# Tracing nanobody replacements against a carboxypeptidase regulatory-like domain-containing protein

The target is a carboxypeptidase regulatory-like domain-containing protein: MVLCADGIPEFPSGTLEYIHSGTITGTYDPASTPVFMAVVAYSNEPGTDDWYPAAWDTEHGTAKVLYGAGSALGTLDEGMYDVWVKPVTANEAPLIKSGPIRIT

The starting nanobody, numbered sequentially rather than by an antibody scheme: QVQLQESGGGLVQAGGSLRLSCAASGSPGNIVFWGWYRQAPGKQREFVAISAGKKTYYAGSVKGRFTISRDNAKNTVYLQMNSLEPEDTAVYYCNVNLEEDQYWGQGTQVTVSA

Modelled complex:
Amino acid sequence: MVLCADGIPEFPSGTLEYIHSGTITGTYDPASTPVFMAVVAYSNEPGTDDWYPAAWDTEHGTAKVLYGAGSALGTLDEGMYDVWVKPVTANEAPLIKSGPIRIT
Amino acid sequence: QVQLQESGGGLVQAGGSLRLSCAASGSPGNIVFWGWYRQAPGKQREFVAISAGKKTYYAGSVKGRFTISRDNAKNTVYLQMNSLEPEDTAVYYCNVNLEEDQYWGQGTQVTVSA
């Protein structure tokens, strides 16, 4: 992941690496809380089939999903995308718009 | 308002199978996140399986033995439970996690005898 001058993370379209959310705060246990992520065209909201199982990065307090050929998310066309995070908790219904990314 | 009703629990011998159902009423529209949770006596409620659109996610302890599926036309989610073990004994709850709200069923008891 490379940040450009405007602070938006950039990913070459042919890369194989995790896309990370921004820092996620909350009172839940990552070991017992499933998390899903969606990467959708900029300014769109996720549809029913845009959600992918994701993982927690507890060291950085973020969620992450693998991007690239061979991953469940696969590759994306060049452009701007919004990253969304859905922790599936027992007590709350959070839906987090984490911020934009760029595929180059 | 969404109401959830579980069914299909019961007593089964170890190695056996059960299929749980959960029907949603109250016209919730398209439900993206269905979940099954369970709670054994004296323990905290724990995640079992999530259906998110066409994708599924399972707790490690049940992966390969349990299968979550959904029927959107009936607003119903299912949990097929195979190779049951005594450790699977619990009250099973279904959950719907919406954009701003979540809803729980009343639970159905599953008891697995040795």

All structures and binding outcomes here come from computation, and none has been measured.

## Step 1: valine 32 to isoleucine, tyrosine 57 to serine

This pair of binder replacements ranks higher than the starting design and becomes the incumbent. In CDR1, Ile32 rests against target Thr48 as valine does, with one more carbon to offer. In CDR2, Ser57 gives up the tyrosine's packing against target Pro34 and Phe36 and only grazes Phe36. The aromatic ring appears dispensable, though neither replacement can be credited separately.

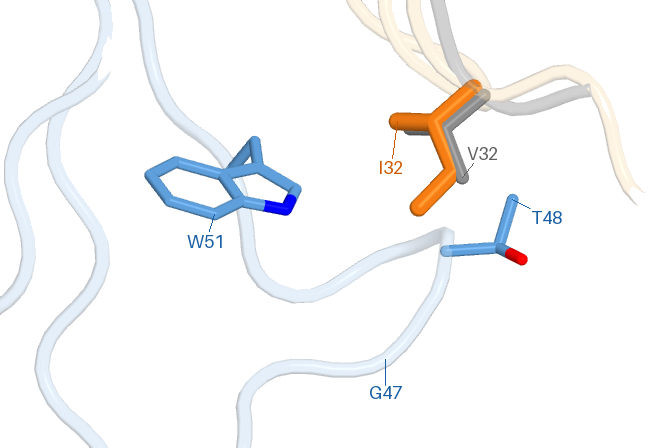
Valine 32 (old side chain, gray) to isoleucine (new, orange), beside target Gly47, Thr48 and Trp51 (blue). Dashes in these pictures mark polar contacts in a single prediction; the description keeps to bonds found in a majority of the models.

## Step 2: phenylalanine 33 to leucine, alanine 52 to proline

The variant ranks far lower and is set aside. In the incumbent, Phe33 of CDR1 lies among target Phe36, Trp51, Lys86 and Val88, while Ala52 of CDR2 also meets Phe36. Altering two neighbors of that ring at once may disturb their fit, but the variant cannot be placed reliably on the target, so its contacts are unknown.

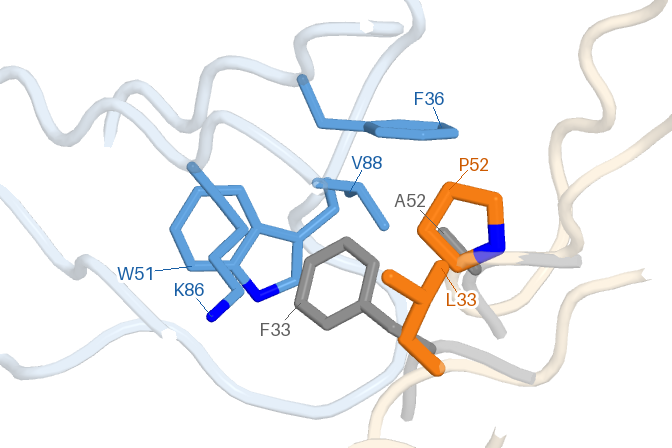
Phenylalanine 33 to leucine and alanine 52 to proline, overlaid on the earlier pose near target Phe36, Trp51, Lys86 and Val88.

## Step 3: lysine 55 to aspartate, glutamate 99 to tyrosine

Together these are predicted to destabilize the complex severely, and the incumbent stays. Lys55 in CDR2 hydrogen-bonds to the backbone of target Asp49 and Trp51, and Glu99 in CDR3 leans on target Leu95. No dependable binding mode emerges for the variant. Aspartate might be repelled by target Asp49 and Asp50, although the bulky tyrosine could also contribute.

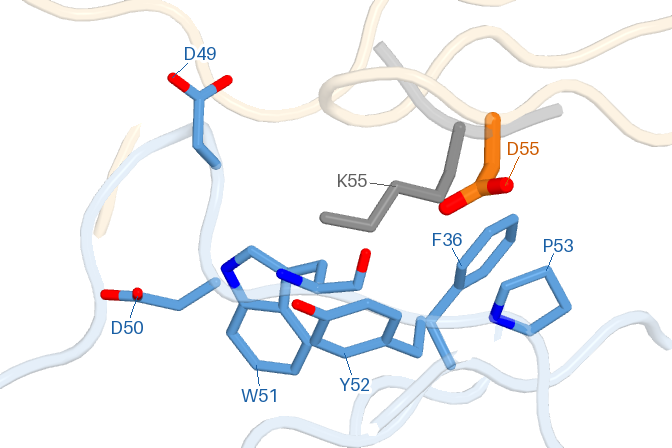
Lysine 55 to aspartate, by target Phe36 and the stretch from Asp49 to Pro53.

## Step 4: lysine 55 to glycine, asparagine 97 to isoleucine

This combination is superior by the score, and both replacements are carried forward. Gly55 loses the lysine's hydrogen bonds and only brushes target Trp51 and Pro53, while the backbone of binder Lys54 switches its hydrogen bond from target Asp49 to the Trp51 backbone. Glycine may let the two main chains pair more closely.

In CDR3, Ile97 keeps contact with target Ala93 but sheds the asparagine's hydrogen bonds to target Lys86, Thr89 and Glu92. A design can thus lose polar contacts and still advance, perhaps because burying polar groups costs them their bonds to water.

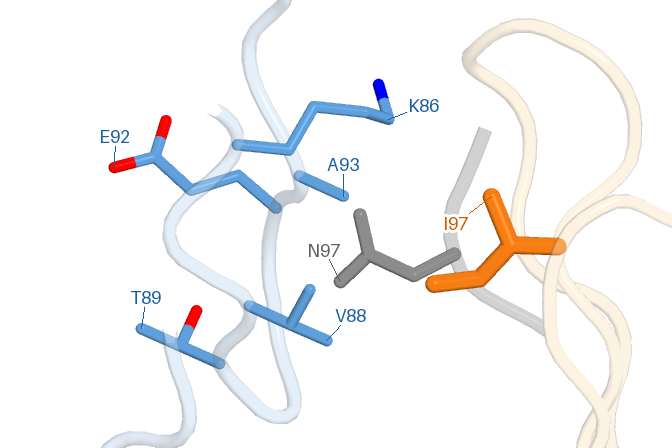
Asparagine 97 to isoleucine, among target Lys86, Val88, Thr89, Glu92 and Ala93.

## Step 5: phenylalanine 33 to proline, isoleucine 50 to valine

The result is far inferior by the score and is dropped. Binder Phe33 and Ile50, the latter in CDR2, both cover target Phe36 and Val88, with Ile50 also reaching Pro34. The variant's placement is too uncertain to read. Both replacements remove nonpolar surface, and proline also constrains the backbone, so either could be costly.

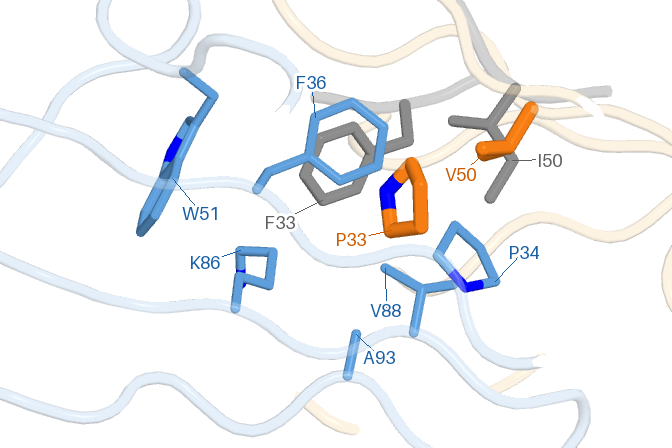
Phenylalanine 33 to proline and isoleucine 50 to valine, facing target Pro34, Phe36, Trp51 and Val88.

## Step 6: isoleucine 32 to serine, isoleucine 50 to tyrosine

The ranking is essentially unchanged, so the incumbent remains. Tyr50 covers target Pro34, Phe36 and Val88 just as isoleucine does. Ser32 keeps target Thr48 but loses Trp51, while binder Glu100 picks up target Pro94 and Leu95. An aromatic ring can evidently fit at position 50 in this model, though gains and losses may be cancelling.

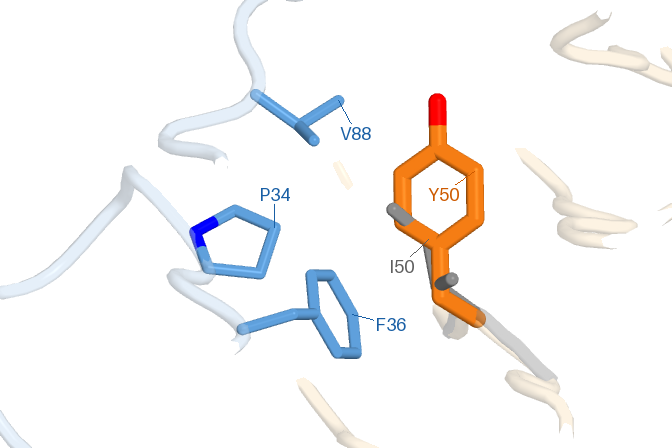
Isoleucine 50 to tyrosine, against target Pro34, Phe36 and Val88.

## Step 7: isoleucine 50 to tyrosine, lysine 54 to isoleucine

This pairing ranks far below the incumbent and yields no trustworthy pose. Lys54 in CDR2 normally lies along target Asp49, Trp51 and Tyr52. Isoleucine removes a positive charge near that aspartate, and its branching may hinder the backbone pairing. Position 54 is the likelier cause, although the earlier tolerance of Tyr50 could depend on Ser32.

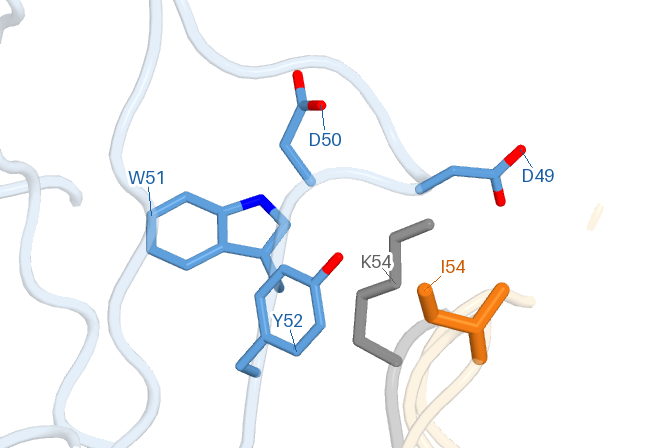
Lysine 54 to isoleucine, beside target Asp49, Asp50, Trp51 and Tyr52.

## Step 8: lysine 54 to tyrosine, glutamine 102 to asparagine

Strong destabilization is predicted, and neither replacement is kept. Tyr54 preserves the backbone bond to target Trp51 but no longer packs against that residue. In CDR3, Asn102 retains the hydrogen bond to the target Thr89 backbone and adds one to Asn91. These modest local differences explain little, but CDR1 also loses contacts with target Thr48, Trp51 and Val88, suggesting a wider shift.

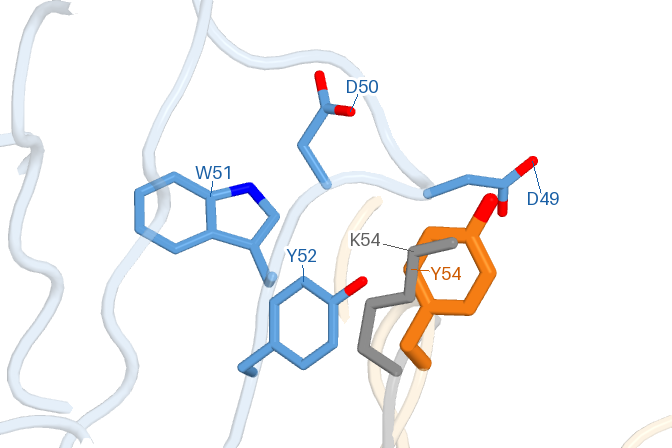
Lysine 54 to tyrosine, along the target loop from Asp49 to Tyr52.

## Step 9: isoleucine 32 to valine, isoleucine 97 to glycine

Trimming both side chains leaves the design far inferior to the incumbent by the score. Val32 holds target Trp51 but loses Thr48, and Gly97 abandons target Ala93 without finding a lasting partner. Binder Phe33 also parts from target Trp51 and Lys86. Since the starting design accommodates valine, a cavity or extra flexibility at Gly97 seems the likelier problem.

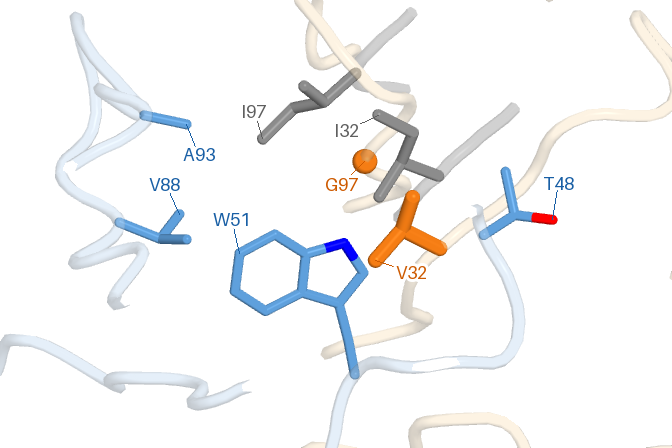
Isoleucine 32 to valine and isoleucine 97 to glycine, with target Thr48, Trp51, Val88 and Ala93.

## Step 10: isoleucine 50 to phenylalanine, glycine 55 to alanine

These replacements rank much lower and are discarded. Phe50 meets target Phe36 and Val88 but misses Pro34. Ala55 presses on target Phe36, Tyr52 and Pro53, where glycine makes little contact, and binder Phe33 loses Phe36. The added bulk in CDR2 may lever CDR1 out of position, with neither replacement isolated as the cause.

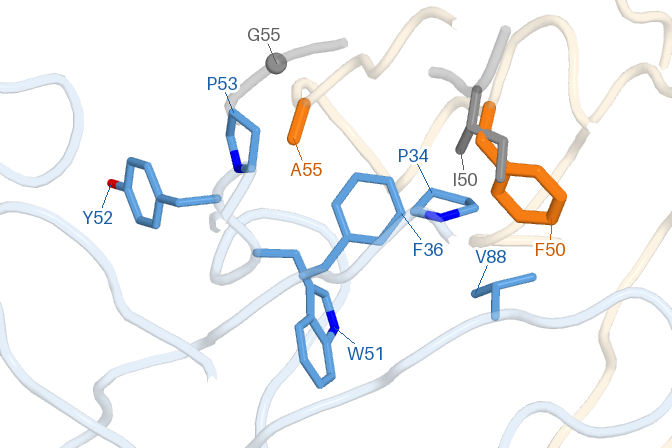
Isoleucine 50 to phenylalanine and glycine 55 to alanine, near target Pro34, Phe36, Tyr52, Pro53 and Val88.

## Step 11: asparagine 30 to glutamate, phenylalanine 33 to tyrosine

The pair is predicted to destabilize the complex greatly, so the incumbent holds. Asn30 in CDR1 ordinarily touches target Thr48, but the variant has no convincing orientation to compare. Glutamate would bring negative charge toward an acidic loop, and the tyrosine hydroxyl would enter a largely nonpolar site. Both explanations remain conjecture.

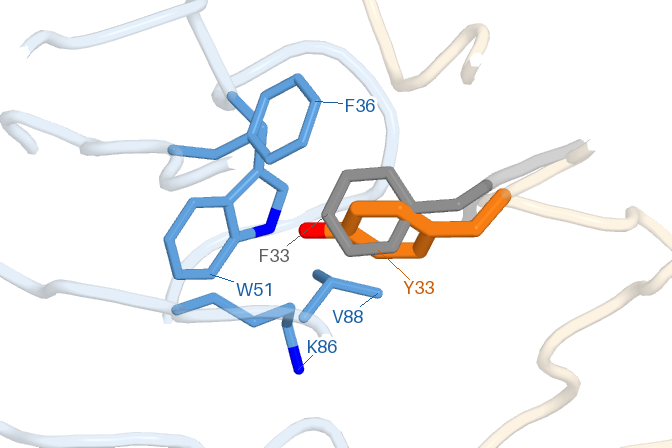
Phenylalanine 33 to tyrosine, amid target Phe36, Trp51, Lys86 and Val88.

## Step 12: alanine 52 to proline

Alone, this replacement ranks lower and is not retained. Pro52 keeps the alanine's contacts with target Phe36 and Trp51 and adds Pro53. However, binder Ile32, Phe33 and Lys54 lose their packing against target Thr48, Val88 and Asp49, respectively. The rigid ring probably gains its extra contact at its neighbors' expense.

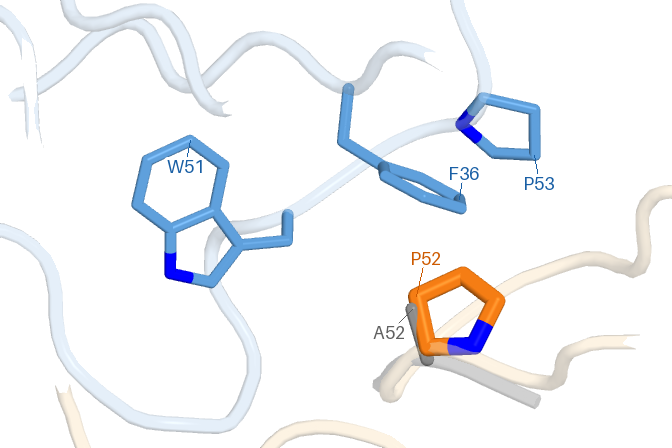
Alanine 52 to proline, next to target Phe36, Trp51 and Pro53.

## Step 13: glycine 55 to lysine

Restoring the original lysine is far inferior by the score, and glycine stays. Lys55 recovers its hydrogen bonds to the backbone of target Asp49 and Trp51 and its packing against Tyr52 and Pro53. Yet binder Ile32 loses target Trp51, and binder Phe33 loses target Val88. This reversal isolates the value of Gly55 in the present background, where having no side chain probably lets CDR1 seat better.

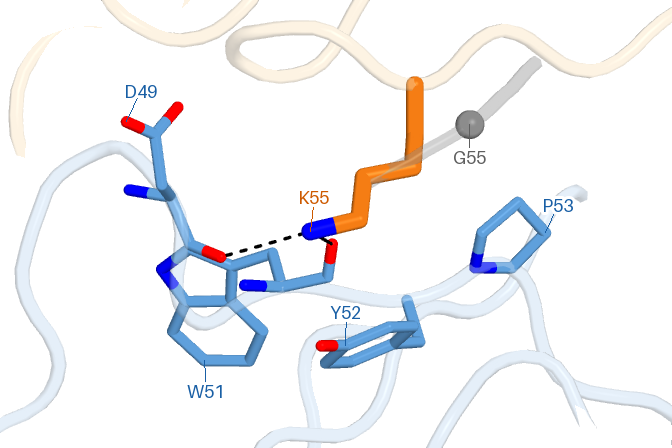
Glycine 55 to lysine, beside target Asp49, Trp51, Tyr52 and Pro53.

## Step 14: asparagine 30 to valine, lysine 54 to serine

The design ranks below the incumbent. Val30 only skims target Thr48, where asparagine makes fuller contact. Ser54 preserves the main-chain pairing with target Trp51 and hydrogen-bonds to the Asp49 backbone, but of the lysine's packing partners it keeps only Tyr52. Lysine's length and charge may both matter, though position 30 could share the cost.

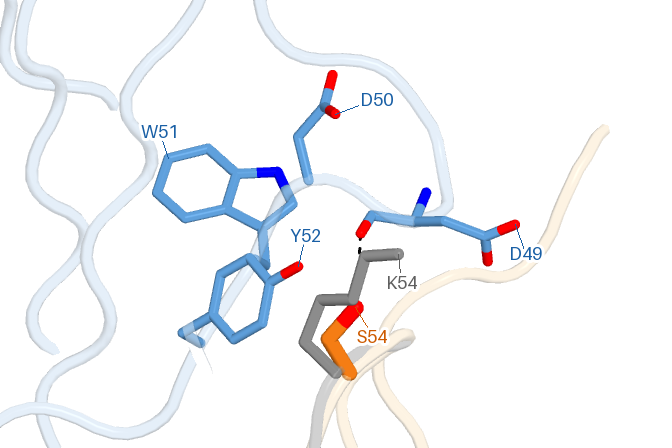
Lysine 54 to serine, with target Asp49, Asp50, Trp51 and Tyr52.

## Step 15: phenylalanine 33 to valine, serine 57 to tyrosine

A large destabilization is predicted, and the incumbent is unchanged. The variant settles into no reliable pose, so contacts cannot explain the loss. Valine may be too short to reach target Phe36 as phenylalanine does. Tyrosine, although accommodated in the starting design, might now crowd target Pro34 and Phe36, which serine only grazes.

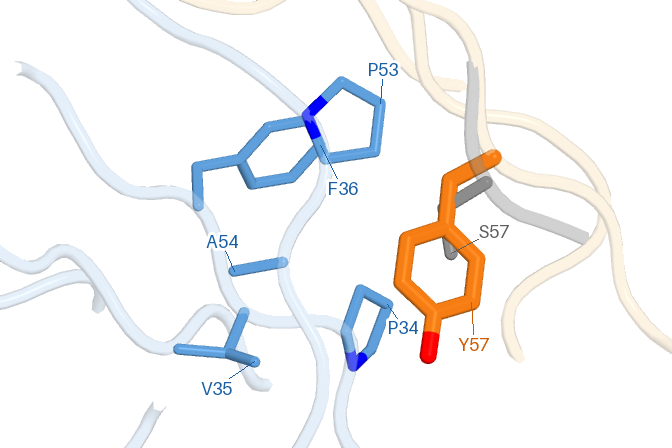
Serine 57 to tyrosine, near target Pro34, Val35, Phe36, Pro53 and Ala54.

## Step 16: isoleucine 50 to tryptophan

Tryptophan ranks far lower and is rejected. Isoleucine fits against target Pro34, Phe36 and Val88, whereas the variant cannot be positioned with any certainty. Because tyrosine fits here in step 6, the likely obstacle is the size and shape of the double ring rather than aromatic character itself.

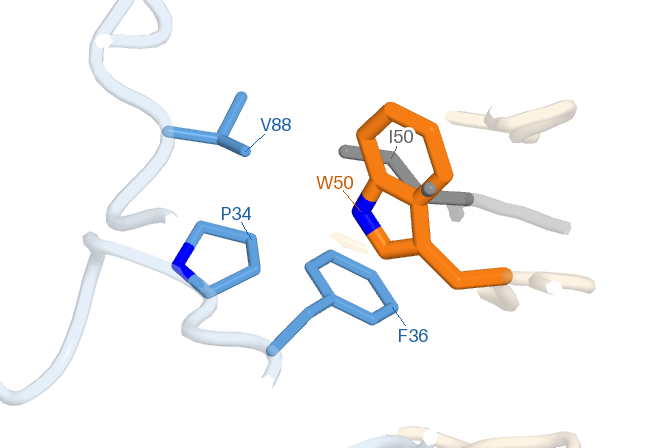
Isoleucine 50 to tryptophan, facing target Pro34, Phe36 and Val88.

## Step 17: phenylalanine 33 to leucine

This single replacement is predicted to stabilize the complex and gives the new incumbent. Leu33 keeps only target Phe36, releasing Trp51, Lys86 and Val88. Meanwhile binder Lys54 gains a hydrogen bond to the target Asp49 backbone, and binder Glu100 settles against target Pro94 and Leu95. A smaller hydrophobe may let the other loops close in. The poor showing in step 2 therefore probably reflects Pro52, the combination or the earlier background.

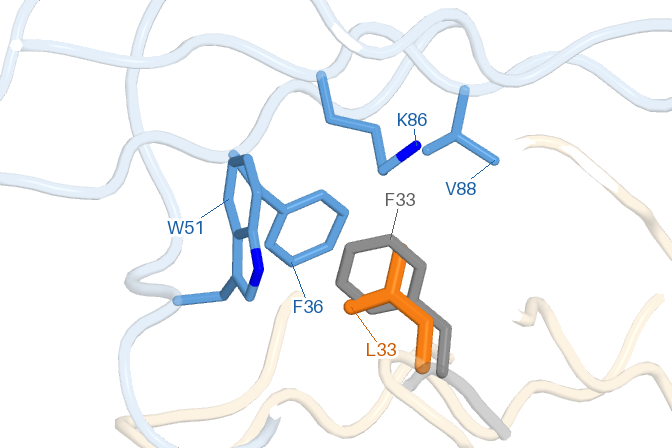
Phenylalanine 33 to leucine, among target Phe36, Trp51, Lys86 and Val88.

## Step 18: glycine 53 to arginine, glutamine 102 to histidine

By the score, this pair is inferior to the incumbent. In CDR2, where glycine hardly meets the target, Arg53 hydrogen-bonds to target Thr48 and forms a salt bridge with Asp49. His102 keeps the glutamine's bonds to the backbone of target Thr89 and Glu92 and adds packing along that loop. Against these gains, binder Lys54 loses its hydrogen bonds to target Asp49 and Trp51, which may matter more.

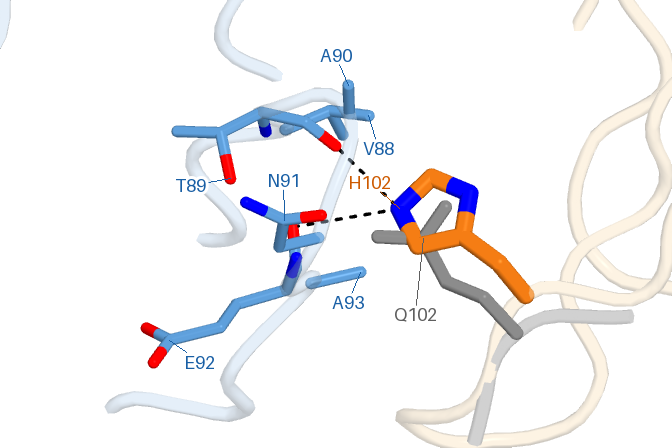
Glutamine 102 to histidine, along the target loop from Val88 to Ala93.

## Step 19: glycine 53 to arginine

Arginine by itself also ranks lower, so Gly53 is retained. The salt bridge with target Asp49 forms again, and again binder Lys54 loses its hydrogen bonds while binder Ser57 leaves target Phe36. Arginine is thus sufficient for these losses, and an ion pair seems poor compensation for the disturbed fit of CDR2.

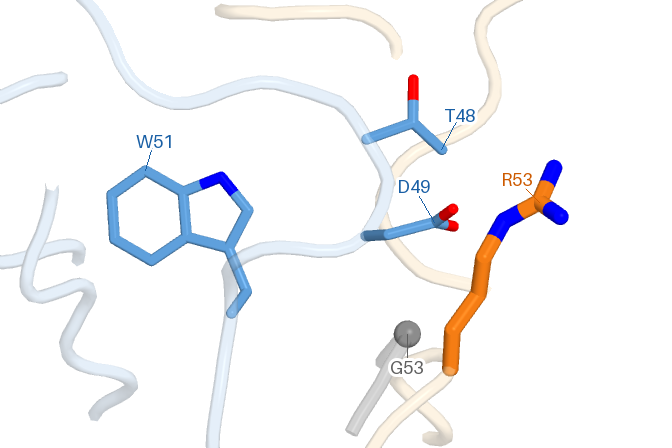
Glycine 53 to arginine, beside target Thr48, Asp49 and Trp51.

## The resulting design and what the target favors

The best design overall is the incumbent from step 17: QVQLQESGGGLVQAGGSLRLSCAASGSPGNIILWGWYRQAPGKQREFVAISAGKGTSYAGSVKGRFTISRDNAKNTVYLQMNSLEPEDTAVYYCNVILEEDQYWGQGTQVTVSA

It carries valine 32 to isoleucine, phenylalanine 33 to leucine, lysine 55 to glycine, tyrosine 57 to serine and asparagine 97 to isoleucine. It ranks far higher than the start, and its interface is predicted with confidence.

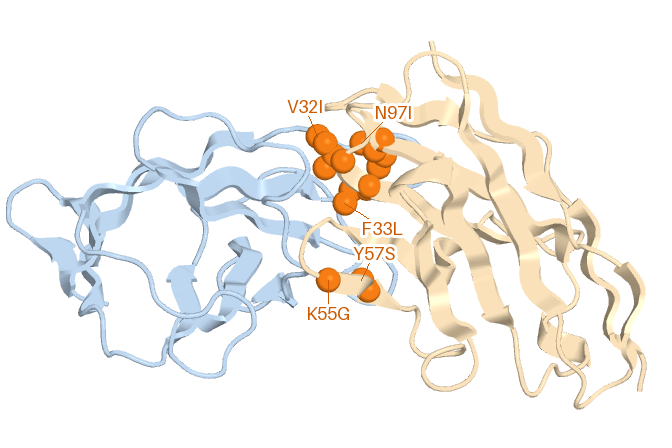
The whole final complex, with the target pale blue, the binder pale orange and side chains that differ from the start as orange spheres.

The predictions favor moderately sized hydrophobic side chains over the target's Pro34, Phe36, Trp51 and Val88. Binder Ile32, Leu33, Ile50 and Ile97 supply them, supported by the small Ala52 and framework Phe47. Leucine is the best residue tried at position 33. Position 50 tolerates tyrosine in one combination, but tryptophan is best avoided.

Along the target's acidic loop, the predictions favor a compact CDR2, with Lys54 paired to the backbone of target Trp51 and flanked by glycines. Proline at 52, arginine at 53 and lysine at 55 each rank lower on their own, and every pair that replaces Lys54 does too.

At the target's loop from Thr89 to Leu95, the favored model has binder Gln102 hydrogen-bonding to the backbone, Glu100 lying against target Pro94 and Leu95, and framework Tyr37 and Trp104 meeting target Ala90. Throughout, the predictions argue against side chains that gain contacts for themselves while unseating their neighbors.